Side-chain changes in a nanobody against a Sutterellaceae UPF0033 protein

The target is a UPF0033 domain-containing protein from Sutterellaceae, possibly just one domain of it. The site combines a short loop with helical surfaces bearing hydrophobic and charged side chains. All structures and binding effects here are computed, and none has been measured.

Target sequence: MLDLRGMACPLPVLRTKKALAKKAAGDVVEVLTDDPHAVPDIRLFCEQSGHILVAQEMQADGKTTKHVVKHRP

Starting nanobody: QVQLVESGGSLVQPGGSLRLSCAASGRTSSIEAIGWFRQAPGKEREFVAAIILDIGLINYADSAKGRFTLSRDNTKNTVYLQMNSLKPDDTAVYYCAAFEDDDDDSYSYDDGYWGQGTQVTVSS

Here is the predicted structure of the unmutated complex.
């Protein structure tokens, strides 16, 4: 679980990229963000990089999003 | 250490265009992201656009999409912000910032490199 709440663009994407670089194919990283712009930014990152965006789930507090990203094959 | 110098800020009329430049010098090989931020008087600094250099991914704030274009020099030492269809709400000091590839989990905006800013004023 990578907690990136309190960070705004471009840091959520940058830190997510760094976390995935330390993983193997098929590994999963869970990321928490509270910057609304992180949602489309992380989606675009996954589309461009080939990593699989499994889910983006708004949490119970109504401002935190959990991103579930699977390292590309 | 890295130095950033912004230029291109000016007074323009609504609907006008302006191109900002950010020149980076020093130990730039460790820089992974470069972007533009802005701060209007009495407001918090807000993100405008940034590029993740090694993959070429560009992110835009909603307020910039469709009007602003971030690009970079072939040397990768300079990034530009082309601003079209400018509105009075775009009036701000525009800052360039650069962020390193650092394994420190506490890395934040305050650990990045920031320029001194260039004033953009959109007024008739």
């Amino acid at each position: 679980m990578l907690d990136l709440r309190g960070m705004a663009c471009p840091l959520p994407v940058l830190r997510t990229k760094k976390a995935l670089a330390k993983k193997a194919a098929g590994d999963v990283v869970e990321v928490l963000t509270d910057d609304p712009h992180a949602v489309p930014d992380i989606r675009l990152f996954c589309e461009q990089s080939g990593h699989i965006l499994v889910a983006q789930e708004m949490q119970a507090d109504g401002k935190t999003t959990k991103h579930v990203v699977k390292h590309r094959p | 250490q890295v130095q950033l110098v912004e230029s291109g800020g000016s007074l323009v009329q609504p609907g006008g265009s302006l191109r900002l430049s950010c020149a980076a010098s020093g130990r730039t090989s460790s820089i992974e992201a470069i972007g533009w931020f802005r701060q209007a008087p009495g407001k918090e600094r807000e993100f405008v656009a940034a590029i993740i250099l090694d993959i070429g991914l560009i992110n835009y704030a909603d307020s910039a999409k469709g009007r602003f274009t971030l690009s970079r020099d072939n040397t990768k030492n300079t990034v530009y912000l082309q601003m079209n269809s400018l509105k009075p709400d775009d009036t701000a000091v525009y800052y360039c910032a650069a962020f390193e590839d650092d394994d420190d989990d506490s890395y934040s905006y305050d650990d990045g490199y920031w320029g001194q800013g260039t004033q953009v004023t959109v007024s008739s």

Numbering is sequential along each chain, with no antibody scheme applied. At the start, the binder's CDR3 lies against the target's Ala8 to Leu11 and its basic Arg15, Lys18 and Lys22. CDR2 reaches the target's Pro10, Val13, Lys17, Asp41, Leu44, Phe45 and Gln48. Every change is in the binder, and each mutant is built on and compared with the best design so far.

What happens when CDR3 takes F99L + Y109L?

Prediction: The pair is predicted to be neutral and is not kept. Leu99 holds the target's Pro10 and trades Leu11 for Leu14. Leu109 still touches target Leu11 but loses tyrosine's packing on Ala8 and Cys9 and its hydrogen bond to the Cys9 backbone. New packing of binder Ala33 on Leu14 may compensate.

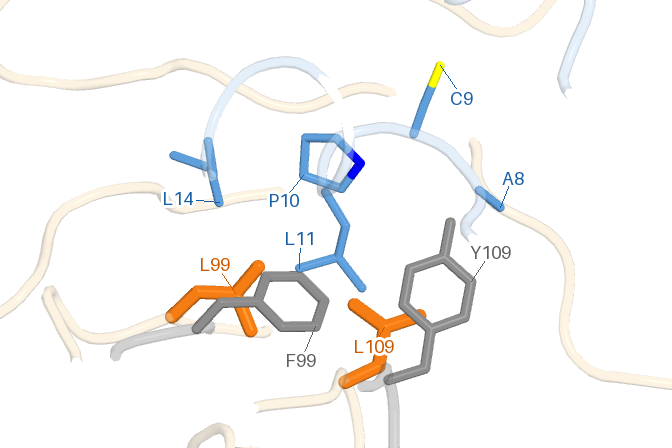
F99L and Y109L beside Cys9, Pro10 and Leu11, with old side chains gray, new ones orange and target residues blue. Each close-up shows one of several predicted models, with close polar atoms joined by dashes; some don't hold up in repeat predictions, and the text doesn't count them.

How does F99L + D102T + Y109W compare?

Prediction: Predicted affinity is about the same, so the starting design stays. Leu99 covers the target's Pro10 and Leu11 as phenylalanine did. Trp109, also a hydrogen-bond donor, keeps the bond to the target's Cys9 backbone and shifts its packing to Pro10. Thr102 loses a backbone hydrogen bond to target Lys18, which gains a salt bridge from binder Glu32.

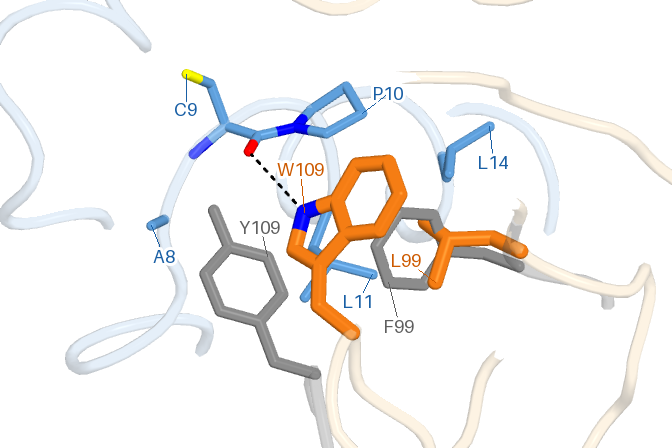
Y109W and F99L near the target's Cys9, Pro10 and Leu11.

What does A50S + D103N do?

Prediction: No real shift in binding is expected, and neither change is retained. In CDR2, Ser50 sits on the target's Pro10 as alanine did. In CDR3, uncharged Asn103 gives up the salt bridge to target Lys22, which suggests that this bridge contributes little.

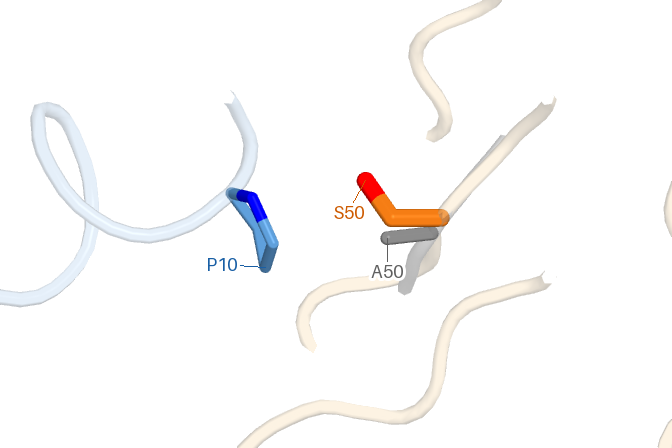
A50S next to the target's Pro10.

And A50P + D54N, both in CDR2?

Prediction: This mutant is predicted to be neutral and is set aside. Pro50 adds the target's Cys9 to its contact with Pro10, while Asn54 loses the salt bridge to target Lys17. Gain and loss may cancel, or both may be minor.

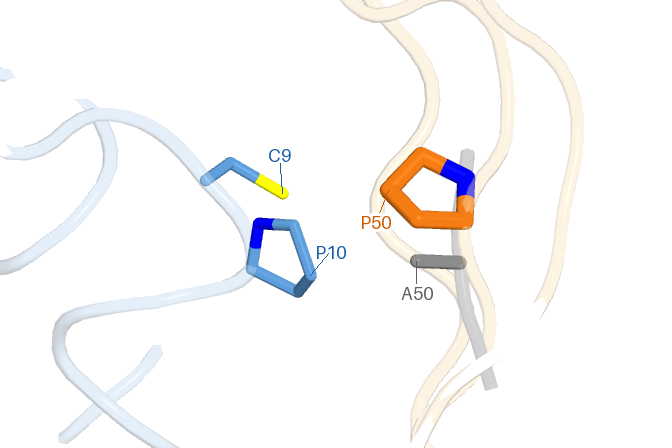
A50P beside the target's Cys9 and Pro10.

What is the effect of D54V + S106D?

Prediction: Predicted affinity is much higher, and this becomes the best design so far. Val54 packs against the target's Lys17 in place of the salt bridge, plausibly using the lysine's hydrocarbon stem. In CDR3, Ser106 had no steady contact, and Asp106 just brushes target Arg15, whose charge may attract it. Binder Ile52 also settles onto the target's Cys9 and Pro10, and Ala33 onto Pro10. Neither change can be credited alone.

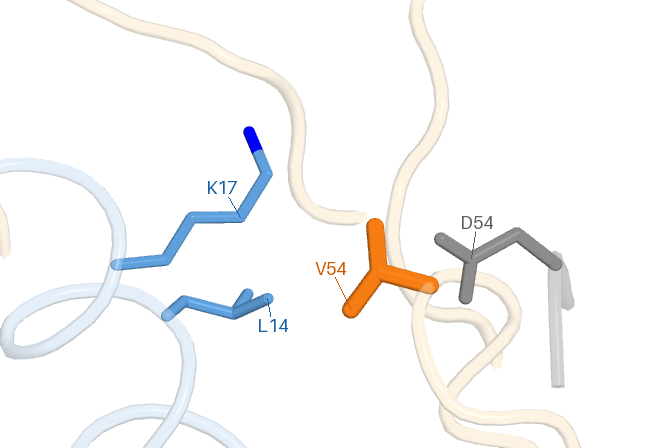
D54V near the target's Leu14 and Lys17, with the old binder laid onto the new pose.

How does A33L + I55T fare?

Prediction: It is expected to hurt badly and is dropped. Ala33 in CDR1 had rested on the target's Pro10, while Ile55 in CDR2 lay against its Asp41, Leu44, Phe45 and Gln48. The mutant cannot be placed reliably, so its contacts are unknown. Leucine may crowd Pro10, or threonine may be too polar for the helical patch.

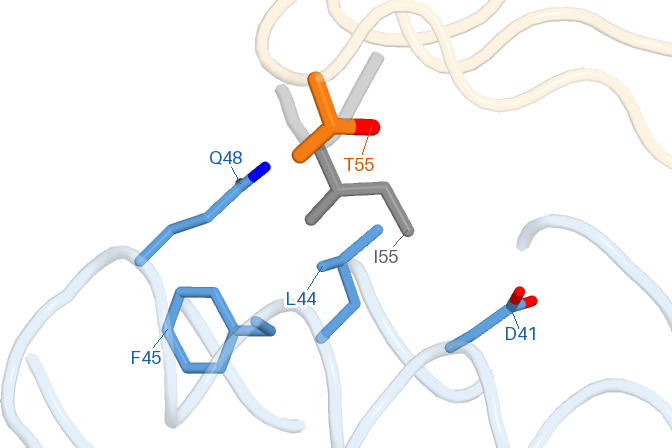
I55T near the target's Asp41, Leu44, Phe45 and Gln48, with the mutant laid onto the earlier design's pose.

What follows from I55F + Y109E?

Prediction: Predicted affinity is far lower, and the pair is discarded. Phe55 reaches the target's Val13 but loses isoleucine's contact with Asp41 and backbone hydrogen bond to Gln48. Glu109 forfeits tyrosine's bonds to the target's Ala8 and Cys9 backbone and only grazes Leu11. A carboxylate is probably a poor match for that largely nonpolar spot.

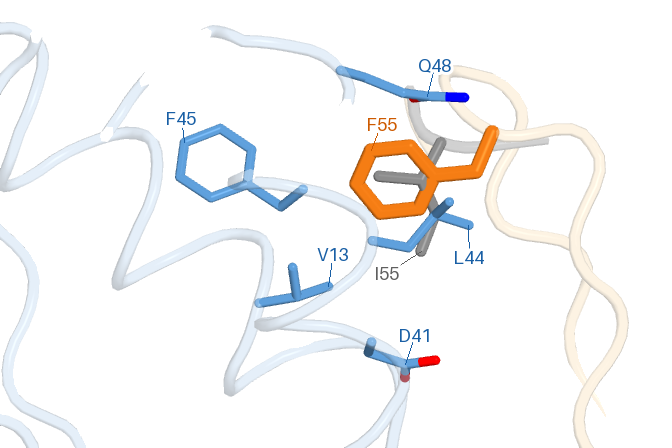
I55F among the target's Val13, Leu44, Phe45 and Gln48.

What about V54D + D105T?

Prediction: The pair is predicted to be strongly deleterious, so Val54 and Asp105 stay. Asp54 restores the salt bridge to the target's Lys17, but binder Ile52 leaves Cys9 and Pro10. In CDR3, Thr105 loses a backbone hydrogen bond to target Arg15 and a salt bridge to Lys22. Asp106 is still present, so it cannot secure the earlier gain against these two changes.

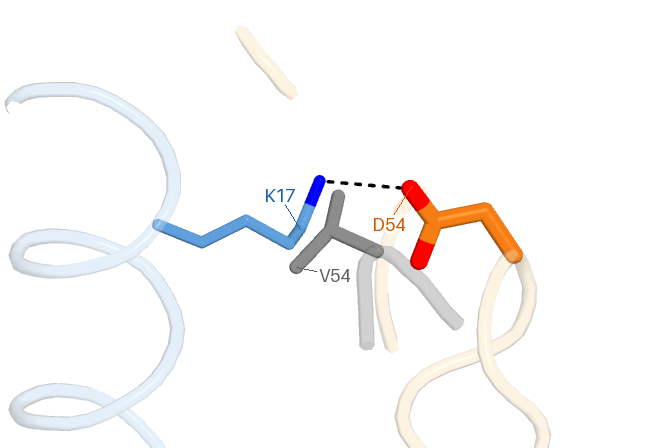
V54D beside the target's Lys17, with the old binder laid onto the new pose.

Where does I55S + Y109H lead?

Prediction: A large loss of affinity is expected, and the mutant is not kept. Of isoleucine's target partners, Ser55 retains only Leu44, probably being too small to span the patch. His109 still packs on the target's Ala8 and Leu11 and bonds to the Ala8 backbone, but loses the bond to Cys9.

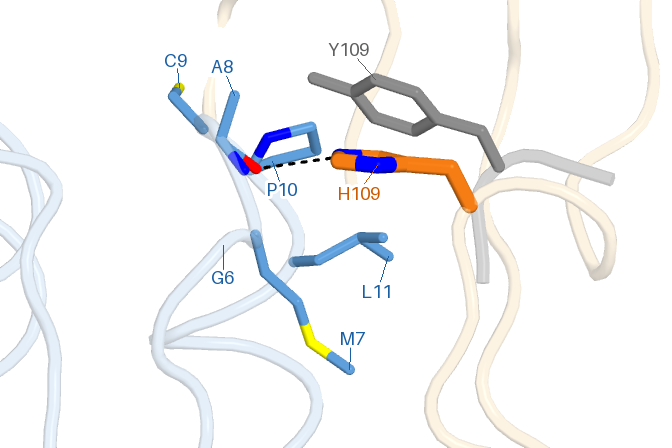
Y109H against the target's Ala8, Cys9 and Leu11.

What does L57Q + G112A bring?

Prediction: It is expected to help and becomes the best design so far. In CDR2, Leu57 packed on the target's Leu44, whereas Gln57 only skims Asp41 and Leu44. Position 112 in CDR3 has no steady contact before or after. Binder Phe99 gains target Leu14, but the contacts do not clearly explain the result. Alanine may stiffen the loop.

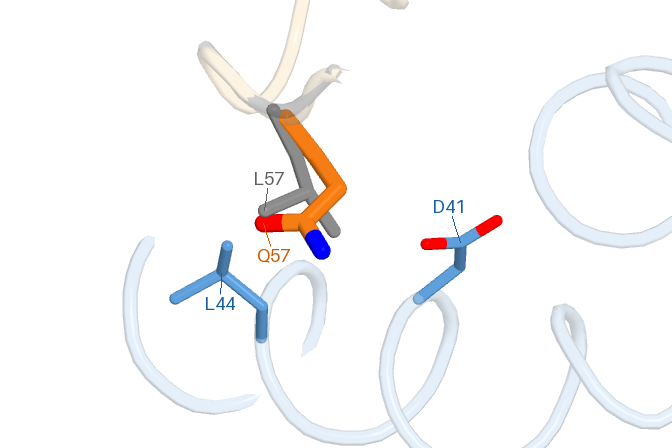
L57Q near the target's Asp41 and Leu44.

How does I55V + D103E turn out?

Prediction: Predicted affinity is lower, and both changes are left behind. Val55, one carbon shorter, keeps the target's Leu44 and Phe45 and the backbone bond to Gln48, but no longer touches Asp41. Glu103 preserves the charge yet loses the backbone hydrogen bond that Asp103 now makes to target Lys22. Either loss could matter.

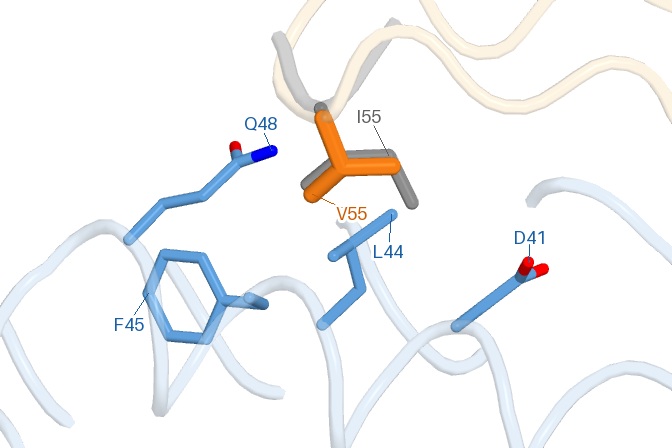
I55V with the target's Asp41, Leu44, Phe45 and Gln48.

What is the outcome of F99L + D101T?

Prediction: The pair is expected to hurt considerably and is not adopted. Phe99 covered the target's Pro10, Leu11 and Leu14, while Leu99 reaches only Pro10. Thr101 loses aspartate's faint contact with target Lys18. Since F99L appeared in neutral mutants earlier, the cost may depend on the altered background or on Thr101.

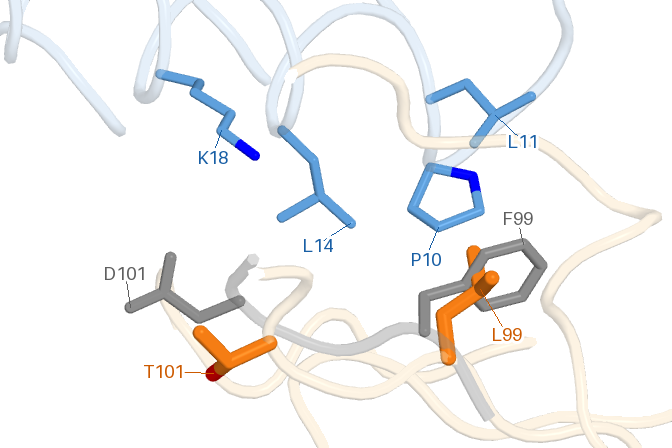
F99L and D101T near the target's Pro10, Leu11, Leu14 and Lys18.

What happens with I55F + D105T?

Prediction: Predicted affinity falls sharply, so the best design so far stands. Phe55 shifts toward the target's Gln48 and Ser49, keeping Phe45 but leaving Asp41 and Leu44. Thr105 exchanges the links to target Arg15 and Lys22 for a backbone hydrogen bond to Lys18. Both changes have appeared in other weaker-scoring mutants, but neither is tested alone.

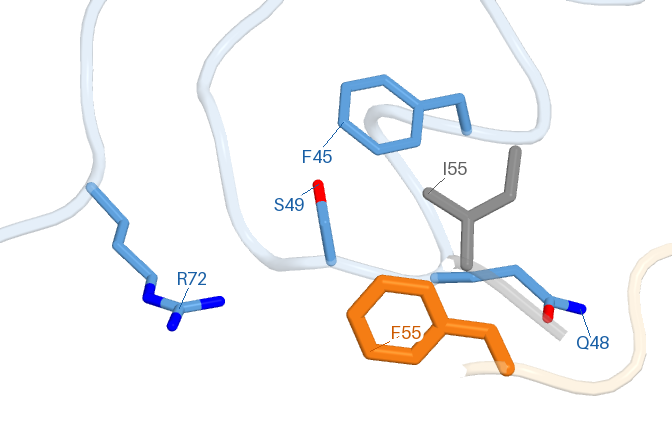
I55F beside the target's Phe45, Gln48 and Ser49, with the old binder laid onto the new pose.

What comes of V54S + Y107E?

Prediction: This is predicted to be highly deleterious and is discarded. Val54 makes only light target contacts in this background, and Ser54 merely grazes Lys17. In CDR3, Tyr107 packed on the target's Leu11 and made a backbone hydrogen bond to Arg15. Glu107 does neither and forms no salt bridge, suggesting that acidity is no substitute for the ring.

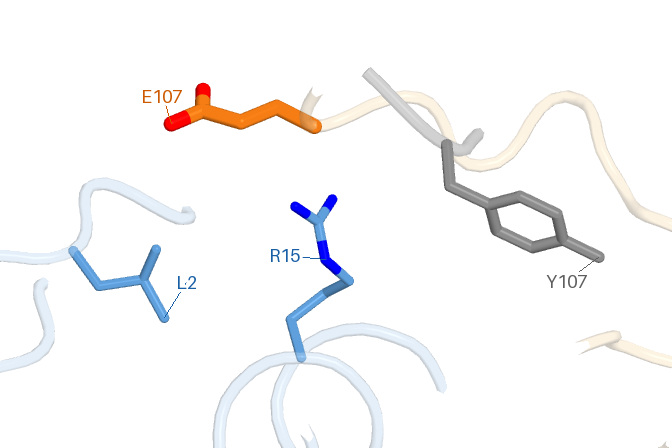
Y107E near the target's Leu2 and Arg15, with the old binder laid onto the new pose.

How does A33G + D103G perform?

Prediction: It is expected to hurt and is not carried forward. Without its methyl group, position 33 scarcely reaches the target's Pro10. Gly103 loses the backbone hydrogen bond to target Lys22, and neighboring Asp102 loses its own to Lys18. The glycines may also loosen their loops.

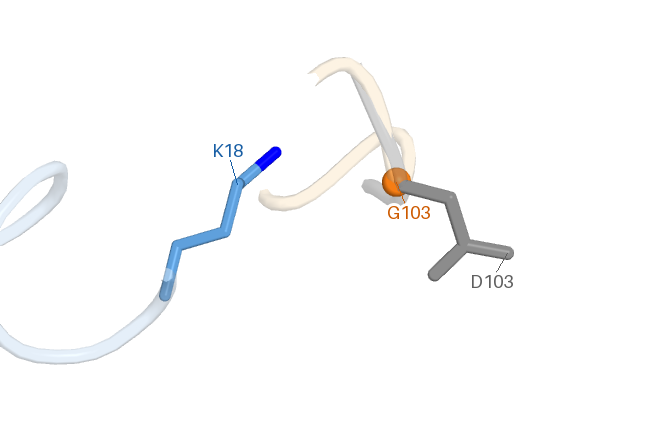
D103G near the target's Lys18.

What does D101Y + D110E + D111N do in CDR3?

Prediction: The trio is predicted to be beneficial and becomes the best design so far. Tyr101 lightly touches the target's Lys17 and Lys18, where aspartate grazed only Lys18. Positions 110 and 111 have no steady contact before or after. Binder Val54 regains its packing on Lys17, Asp106 packs on target Arg15, and Asp105 moves from Arg15 and Lys22 to Lys18. The gain may be indirect, perhaps from less charge repulsion within this acidic loop.

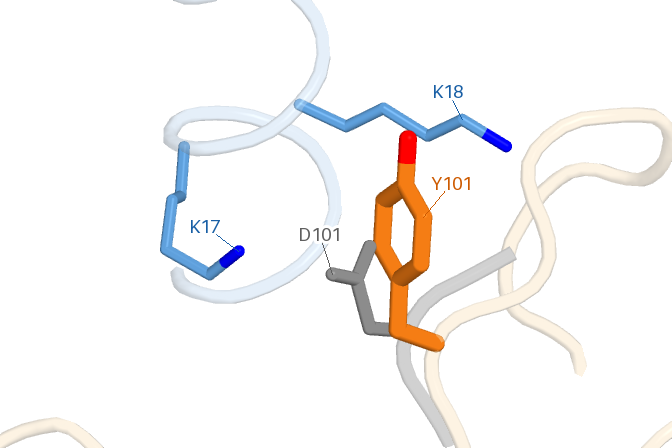
D101Y beside the target's Lys17 and Lys18.

What is the effect of S108V + Y109M?

Prediction: Predicted affinity is much lower, and the pair is dropped. Val108, like serine, only brushes the target's Leu11 and Arg15. Met109 still packs on Leu11 but cannot replace tyrosine's hydrogen bonds to the target's Ala8 and Cys9 backbone. That loss is a plausible cause, although Leu109 was tolerated in the starting background and Val108 may contribute.

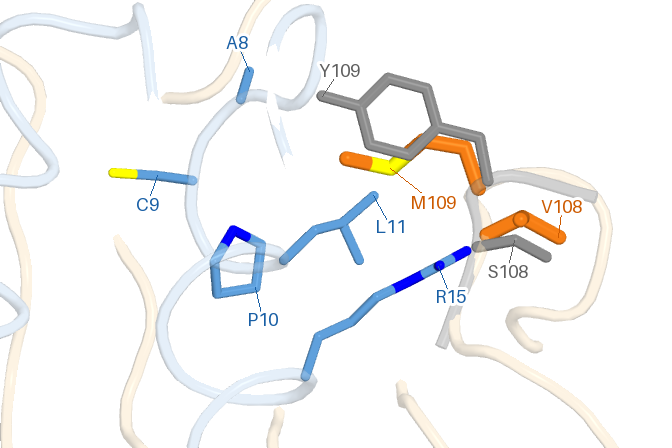
Y109M and S108V near the target's Ala8, Cys9, Leu11 and Arg15.

The best design overall carries D54V + L57Q + D101Y + S106D + D110E + D111N + G112A. Its predicted affinity is far higher than the starting design's, and its interface is modelled with confidence.

Final nanobody: QVQLVESGGSLVQPGGSLRLSCAASGRTSSIEAIGWFRQAPGKEREFVAAIILVIGQINYADSAKGRFTLSRDNTKNTVYLQMNSLKPDDTAVYYCAAFEYDDDDDYSYENAYWGQGTQVTVSS

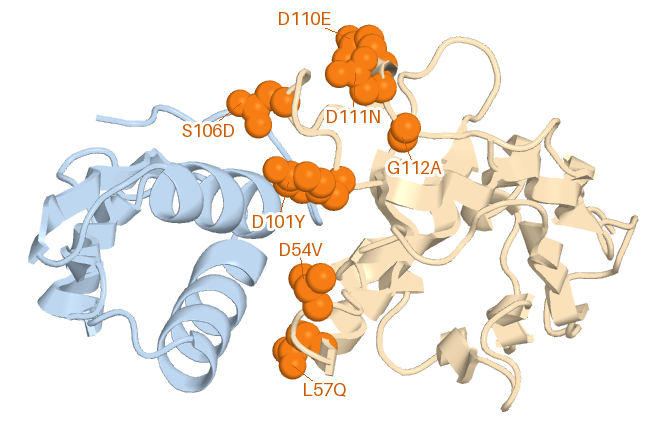
The final complex, with the target pale blue, the binder pale orange and side chains that differ from the start as orange spheres.

The predictions favor nonpolar cover over the target's Cys9, Pro10 and Leu11, supplied by the binder's Ala33, Phe47, Ile52 and Phe99. They also favor Tyr109, which combines packing with hydrogen bonds to the loop's backbone. Against the target's Asp41, Leu44 and Phe45 they favor Ile55, since every mutant with a smaller, polar or aromatic replacement is predicted to bind less well. Nearby, binder Asn59 and Tyr60 hydrogen-bond to target Asp41 and His37, and position 57 can be polar.

The target's basic residues appear to want packing as well as opposite charge. Binder Val54 lies on Lys17 and Tyr107 on Leu14, Arg15 and Lys18, while Glu32 and Asp106 form salt bridges to Lys17 and Arg15. Binder Asp102 and Asp105 make backbone hydrogen bonds to Lys18. The predictions argue against glutamate at 107 or 109, threonine at 105, glycine or leucine at 33, and swapping Val54 for aspartate or serine. Because changes always come in groups, each of these preferences remains an inference.